This site on the polymerase nucleotidyl transferase domain-containing protein from Cyanophyceae posed a mixed chemical problem: exposed phenylalanines lay among acidic and basic side chains, so a binder had to cover oily rings while accommodating nearby charges. The binder was an antibody Fv, numbered sequentially along each chain. All structures were computed, and all binding outcomes were predictions drawn from them.

Target sequence: MRKLDALKLVKSHQEELQKLGVKSLNLFGSVARDQANSQSDVDILVELDESIGFFDFFRIKHYLEDLFQCPVDLGTVDALKEHLRQPILEEAIHVF

Starting Fv: VH: QVQLVESGPGLVQPSQSLSITCTVSGFSLTDYDVHWVRQSPGKGLEWLGVIDYKDELSYNAAFISRLSITKDNSKSQVFFKMNSLQPNDTAVYYCDRDRLGEFRMDYWGQGTLVTVSA VL: DVLMTQSPLSLPVSLGDQASISCRSSQTLGKLTSALFLEWYLQKPGQSPKLLIYKGSNRYYGVPDRFSGSGSGTDFTLKISRVEAEDLGVYYCFQRLDNSATFGGGTKLEIK

Computed backbone of the complex, before any changes:
């Protein structure tokens, strides 16, 4: 998926993602570098509402996978491995 | 202070149903998920299922045909029912709290031993 | 279902030793957040299990910094840099992927 297409898709669904508990969303990885191919996952970092529970994370993941029609690697900033944190945050594209 | 207390029958006859009540205090069931876990000598810890703060359910596939979890938010109680017990269902049964937004079971009850007679 | 395999089953140590406990999942728990769905619990004799590590590497409140969690994909490790008597008991890993959850079989940390 092209970077600009991914940005448009996420932006146009911002309100629904916020209702699901997403406070902010960043793209990273091959989509953010505009280097994705048909085999690429979409790599996404989110900040989540404190009220989110066991099922809500997977609802968000499923919603995004339906939106992109491909696998999504969904994570949070606080779950990033320490040595990967700086490089990933430097390439990340803040969507909302 | 956060507390969970399981109350169950102790002894159950084969093929009968098990009912356990988890009574919680120090938090609201509208704000937290509750998981059920059991521990037996042969299998260690087994996750059985969860009821979330919005009353949505997931069950361990090995138990889904005989397990039912419900709750009453106003009474601060979660109800566990399992049908068709056999001797290998003898275990300590726990309820535990899942912290929203953190994905962790941070408080556990003391557990209640359920023995299914041979 | 995701199967969680722990090794070793029993880990005899002397006090002050470093200890390392392995957990392997039957499928990947994620590429960049592979540890988000992984927790470690300690059960001391006569007690309920207690949370040690959540999201793969985050120490729960009150857990000493001699405990560390690491790993990704299918292979995860809990390390204790200097074992103390209070660390003895059975350690369990736990995963929660895609509306399912599974404990590992446990590793008993005991005095040699």
């Amino acid at each position: 998926m092209r970077k600009l297409d991914a940005l448009k898709l996420v932006k146009s669904h911002q309100e629904e993602l916020q209702k699901l508990g997403v406070k902010s969303l960043n793209l990273f990885g091959s989509v953010a570098r505009d280097q994705a191919n048909s085999q690429s996952d979409v790599d996404i970092l989110v900040e989540l509402d404190e009220s989110i529970g066991f099922f809500d994370f997977f609802r968000i993941k499923h919603y995004l996978e339906d939106l992109f029609q491909c696998p999504v690697d969904l994570g949070t900033v606080d779950a990033l491995k320490e040595h990967l944190r700086q490089p990933i945050l430097e390439e990340a594209i803040h969507v909302f | 202070q956060v507390q969970l207390v399981e109350s169950g029958p102790g002894l159950v006859q084969p093929s009968q149903s098990l009912s356990i009540t988890c009574t919680v205090s120090g938090f609201s069931l509208t704000d937290y998920d509750v998981h059920w876990v059991r521990q037996s000598p042969g299998k260690g810890l087994e996750w059985l299922g969860v009821i979330d703060y919005k009353d949505e359910l997931s069950y361990n596939a090995a138990f889904i045909s005989r397990l039912s979890i419900t709750k009453d938010n106003s009474k601060s109680q979660v109800f566990f029912k399992m049908n068709s017990l056999q001797p290998n269902d003898t275990a300590v049964y726990y309820c535990d709290r899942d912290r929203l937004g953190e994905f962790r079971m941070d408080y556990w009850g003391q557990g209640t031993l359920v023995t299914v007679s041979a | 279902d995701v199967l969680m395999t722990q090794s070793p089953l029993s880990l005899p140590v002397s006090l002050g030793d470093q200890a390392s406990i392995s957990c392997r999942s039957s499928q990947t728990l994620g590429k960049l957040t592979s540890a988000l769905f992984l927790e470690w619990y300690l059960q001391k004799p006569g007690q309920s299990p207690k949370l040690l590590i959540y999201k793969g590497s985050n120490r729960y409140y009150g857990v000493p910094d001699r405990f560390s969690g690491s790993g990704s994909g299918t292979d995860f490790t809990l390390k204790i840099s200097r074992v103390e008597a209070e660390d003895l008991g059975v350690y369990y890993c736990f995963q929660r992927l895609d509306n399912s959850a599974t404990f590992g079989g446990g590793t008993k940390l005991e005095i040699k």

## Candidate 1

Light-chain S34D and D98L replaced a CDR-L1 serine that grazed target Lys81 and a CDR-L3 aspartate that grazed target Phe58. The candidate was inferior by the score and was dropped. It had no reliable pose, leaving the cause unclear.

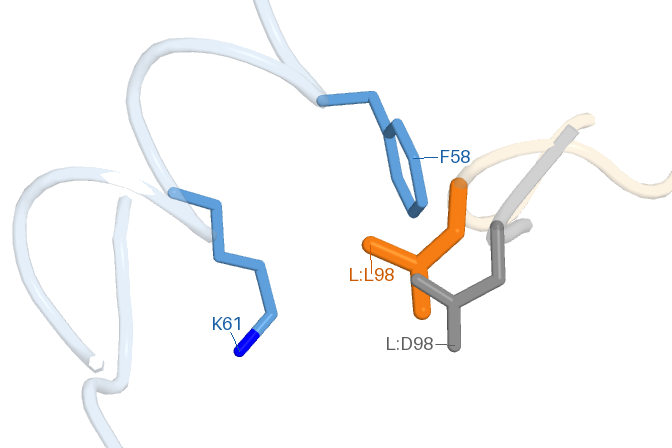
Light-chain D98L near target Phe58 and Lys61, with the old side chain gray, the new one orange and target residues blue. Dashes in these pictures mark polar contacts in a single prediction; the text goes by what most predictions agree on, which may be fewer bonds.

## Candidate 2

Heavy-chain D33N changed an aspartate hydrogen-bonded to the backbone of target Phe54, while light-chain L36T shortened a leucine resting on target Phe57 and Ala79. The modelled interaction became much weaker, and the baseline stayed. No placement was trustworthy; reduced hydrophobic cover was one possible cause.

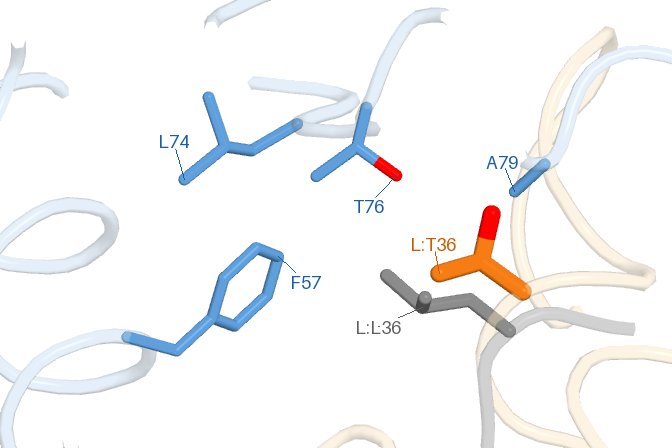
Light-chain L36T with target Phe57, Leu74, Thr76 and Ala79.

## Candidate 3

Heavy-chain D33Y and E56Q accompanied light-chain L32H. Asp33 had bonded to the target backbone, Glu56 had touched target Phe55 and paired with Arg59, and Leu32 had lain against target Phe28 and Ile88. This candidate was expected to be a weaker binder and was discarded. Its uncertain pose left the three effects unresolved.

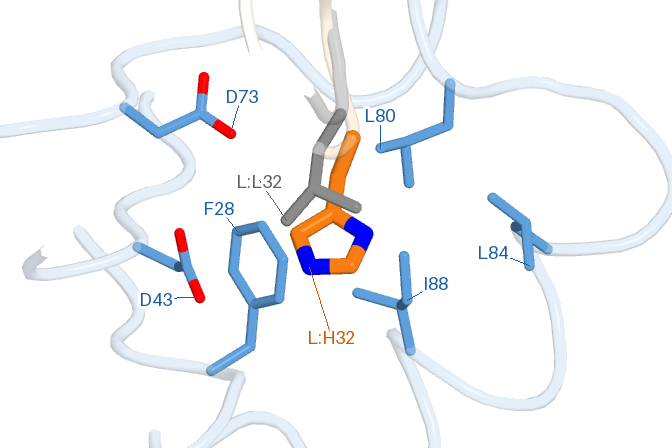
Light-chain L32H with target Phe28, Asp73 and Ile88.

## Candidate 4

Light-chain K31P replaced a CDR-L1 lysine lying against target Asp73. The modelled interface improved greatly, making this the baseline. Proline only brushed Asp73, but the pose shifted. Heavy-chain Phe103 met target Gly53, heavy-chain Tyr53 bonded to the backbone of target Ser51, and light-chain Leu29 reached target Phe58, while other contacts, including heavy-chain His35 on target Phe54, disappeared. Proline restricts its backbone and may have favored a better-fitting loop shape.

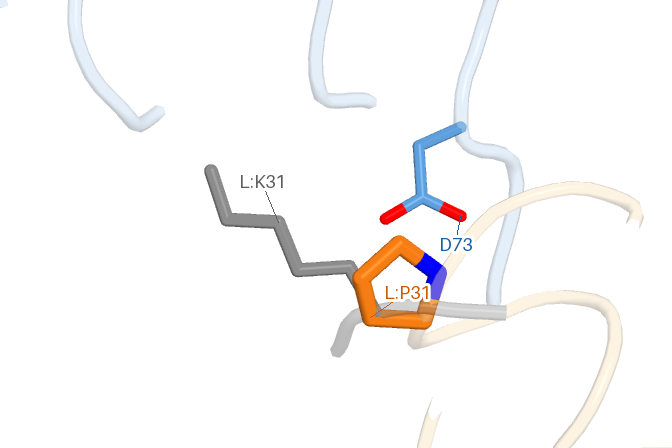
Light-chain K31P beside target Asp73.

## Candidate 5

Heavy-chain G101R added a side chain where CDR-H3 made a backbone hydrogen bond with target Ile52. The result was far inferior by the score and was rejected. Arginine kept that bond and touched target Glu50, but heavy-chain Phe103 left target Gly53, and light-chain Leu32 and Thr33 lost contacts. Its bulk probably disturbed the surrounding fit.

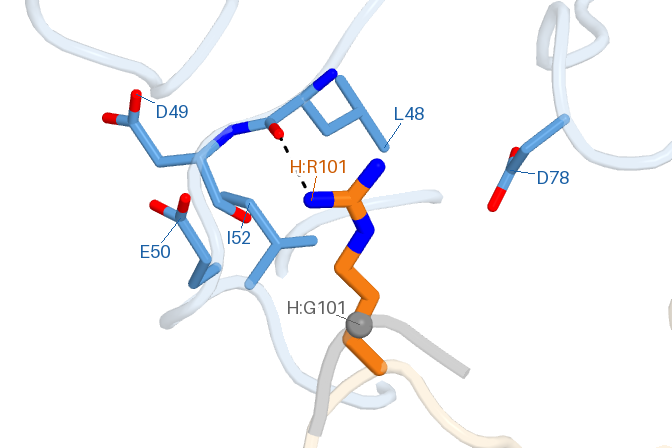
Heavy-chain G101R with target Glu50, Ile52 and Asp78.

## Candidate 6

Heavy-chain D52N, at a residue resting on target Phe55, came with light-chain P31G and L97F. Pro31 had grazed target Asp73, and Leu97 target Phe54 and Phe58. The modelled interaction weakened, so none was kept. Asn52 still met Phe55, Gly31 still grazed Asp73 and Phe97 settled against Phe58. However, the Phe103 and Leu29 contacts gained with proline vanished, suggesting, without isolating, a cost of loosening CDR-L1.

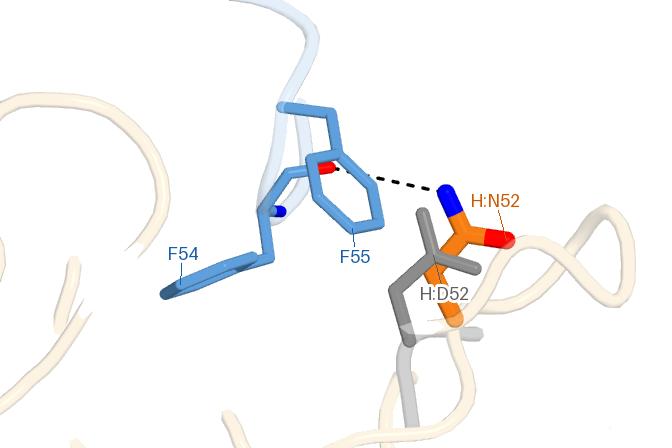
Heavy-chain D52N with target Phe54 and Phe55.

## Candidate 7

Heavy-chain Y53H and E102N joined light-chain L97M. Tyr53 had hydrogen-bonded to target Asp56 and the Ser51 backbone, Glu102 had sat near like-charged target Asp78, and Leu97 had brushed target Phe54 and Phe58. A much weaker binder was expected, and the baseline held. His53 kept only the Ser51 bond, Asn102 made no lasting contact and Met97 skimmed Phe58. Losing the Asp56 bond may have contributed.

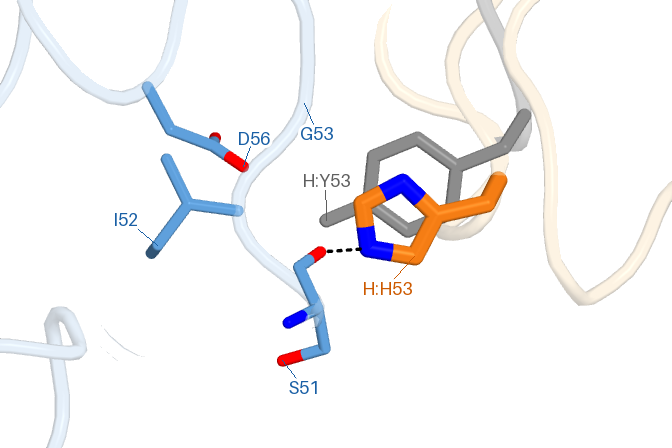
Heavy-chain Y53H with target Ser51, Gly53 and Asp56.

## Candidate 8

Heavy-chain D52K and L100P changed residues touching target Phe55 and Ser51, respectively. Light-chain L32Y enlarged a leucine that contacted target Phe28, Asp73 and Gly75 and bonded to Asp73 through its backbone. The modelled interface deteriorated sharply, and all three were dropped. No dependable pose emerged; crowding or a distorted CDR-H3 was conceivable.

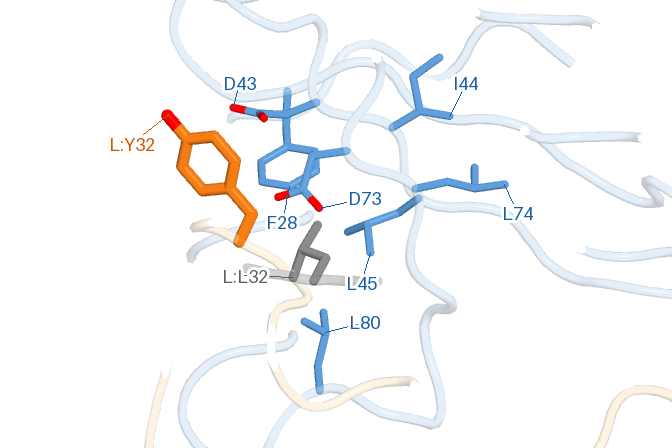
Light-chain L32Y, laid onto the earlier design's pose, with target Phe28, Leu45 and Asp73.

## Candidate 9

Light-chain N58K replaced a CDR-L2 asparagine hydrogen-bonded to the backbone of target Asp78. Superior by the score, it became the baseline. Lysine formed a salt bridge with Asp78, while light-chain Asp98 lost its packing against target His62. Opposite charges plausibly helped, although removing asparagine might itself have mattered.

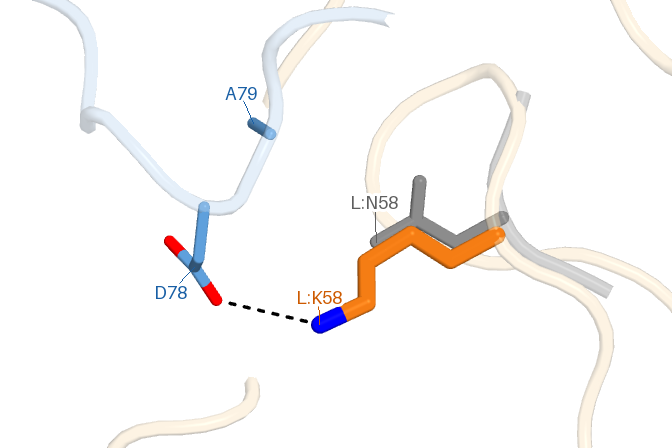
Light-chain N58K with target Asp78 and Ala79.

## Candidate 10

Light-chain L97F, alone this time, enlarged the leucine at the edge of target Phe54 and Phe58. The modelled interaction grew far weaker, and leucine stayed. Without a credible pose, contacts could not explain why the ring suited this baseline so poorly.

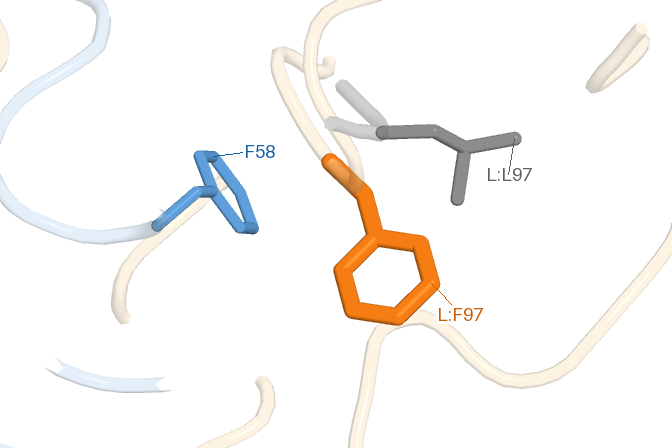
Light-chain L97F beside target Phe58.

## Candidate 11

Heavy-chain D52S shortened the aspartate against target Phe55, and light-chain N99G removed a side chain with no persistent target contact. The candidate was expected to be a stronger binder, and both edits entered the baseline. Ser52 retained the contact, Gly99 made none, and heavy-chain Glu56 now lay near like-charged target Asp56. A small, neutral residue may have suited the ring better, but neither edit was tested alone.

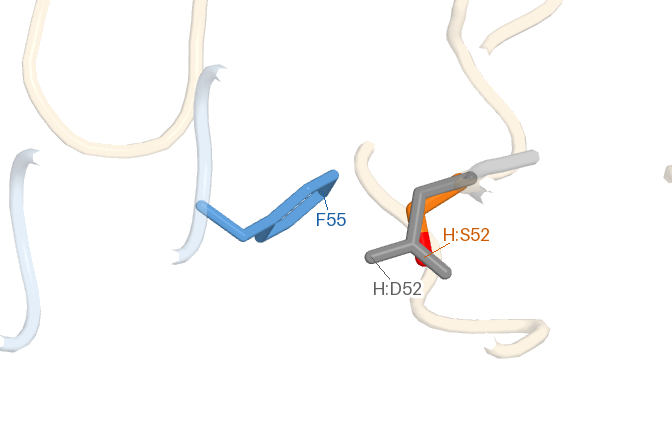
Heavy-chain D52S beside target Phe55.

## Candidate 12

Heavy-chain L57T altered a CDR-H2 leucine that only skimmed target Phe55. The modelled interface was essentially unchanged, and the edit was not adopted. Threonine skimmed the same ring, suggesting a tolerant peripheral position.

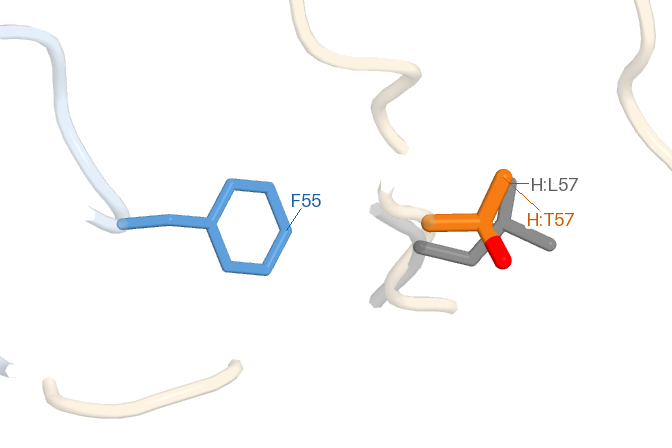
Heavy-chain L57T beside target Phe55.

## Candidate 13

Heavy-chain S58A removed a hydroxyl from a residue against target Phe55. With it came light-chain L38F, at a position without steady target contact, and L97F, bordering target Phe54 and Phe58. The modelled interaction strengthened, and all three were carried forward. Contacts hardly changed and so did not explain the gain, though alanine may have offered Phe55 a less polar surface. Phe97, harmful alone earlier, apparently depended on its surroundings.

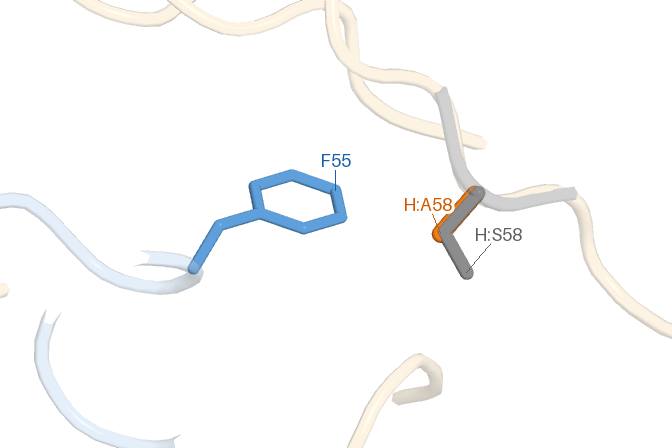
Heavy-chain S58A beside target Phe55.

## Candidate 14

Light-chain K58I replaced the lysine paired with target Asp78. The candidate was about level by the score, so lysine remained. Isoleucine only brushed target Asp78 and Ala79. The salt bridge therefore seemed dispensable here, and charge alone was a doubtful explanation for lysine's earlier benefit.

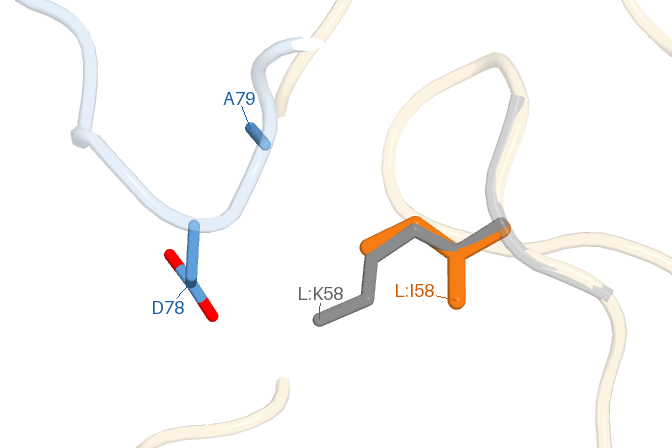
Light-chain K58I with target Asp78 and Ala79.

## Candidate 15

Heavy-chain D55G removed a CDR-H2 side chain that had no stable target contact. Predicted binding was about the same, and the baseline was retained. Glycine made no steady contact either, consistent with a position outside the interface.

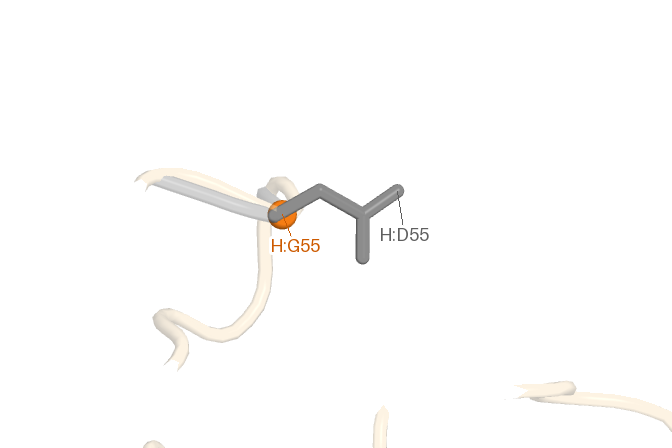
Heavy-chain D55G, with no target residue close enough to draw.

## Candidate 16

Heavy-chain F103D replaced a ring nestled against target Ile52, Gly53, Phe54 and Phe57, while light-chain F97Y added a hydroxyl near target Phe54 and Phe58. The modelled interface deteriorated badly, and both were rejected. The pose moved: Asp103 lay near like-charged target Glu50, Tyr97 met Phe58, and heavy-chain Lys54 lost its salt bridge to target Asp56. Exchanging hydrophobic packing for charge repulsion was the likeliest cause, though it was not isolated.

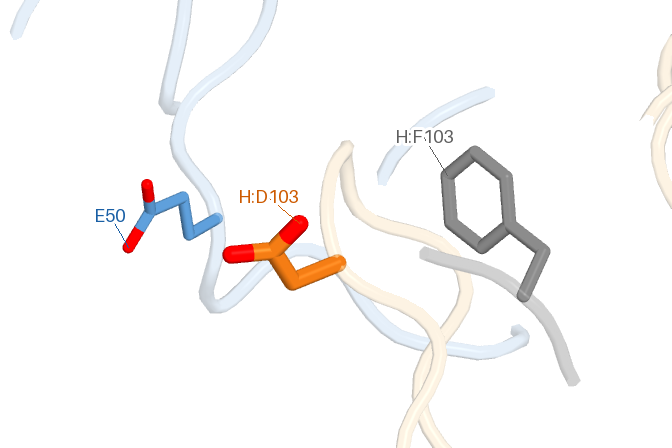
Heavy-chain F103D near target Glu50, with the old binder laid onto the new pose.

## The resulting design

Candidate 13 was the best overall, carrying heavy-chain D52S and S58A and light-chain K31P, L38F, N58K, L97F and N99G. It had a confidently modelled interface and was expected to be a much stronger binder than the starting Fv.

Final Fv: VH: QVQLVESGPGLVQPSQSLSITCTVSGFSLTDYDVHWVRQSPGKGLEWLGVISYKDELAYNAAFISRLSITKDNSKSQVFFKMNSLQPNDTAVYYCDRDRLGEFRMDYWGQGTLVTVSA VL: DVLMTQSPLSLPVSLGDQASISCRSSQTLGPLTSALFFEWYLQKPGQSPKLLIYKGSKRYYGVPDRFSGSGSGTDFTLKISRVEAEDLGVYYCFQRFDGSATFGGGTKLEIK

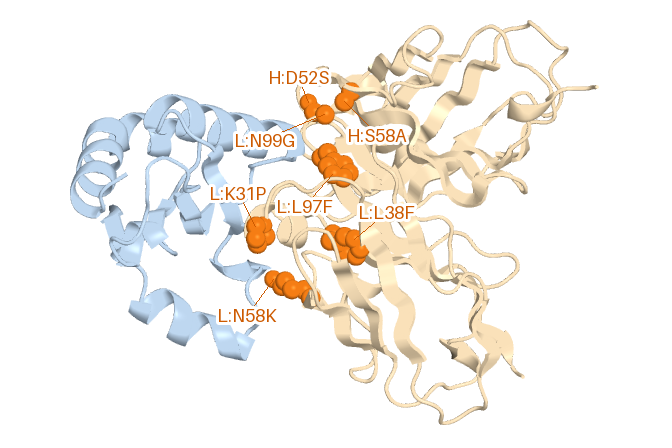
The final complex, with the target pale blue, the binder pale orange and side chains differing from the start as orange spheres.

## What the predictions favored

The predictions favored hydrophobic cover for target Phe54, Phe57 and Phe58, supplied largely by heavy-chain Phe103 and light-chain Leu29, Leu36 and Phe37. Target Phe55 was accommodated by small, neutral heavy-chain residues: Val50, Ser52 and Ala58. Proline at light-chain 31 gave the clearest single gain, ahead of Leu32 and Thr33 in the same loop, which hydrogen-bonded to the target strand at Asp73 and Leu74. Heavy-chain Gly101 anchored the backbone of target Ile52.

Around this core, heavy-chain Tyr53 and Lys54 engaged target Asp56, heavy-chain Glu56 paired with target Arg59, and light-chain Lys55 and Lys58 paired with target Asp78, although isoleucine served about equally at position 58.

The predictions argued against a bulky arginine at heavy-chain 101 and, less directly, against an acid at heavy-chain 103 or glycine at light-chain 31. A ring at light-chain 97 was favored only in combination with other edits and was best avoided on its own.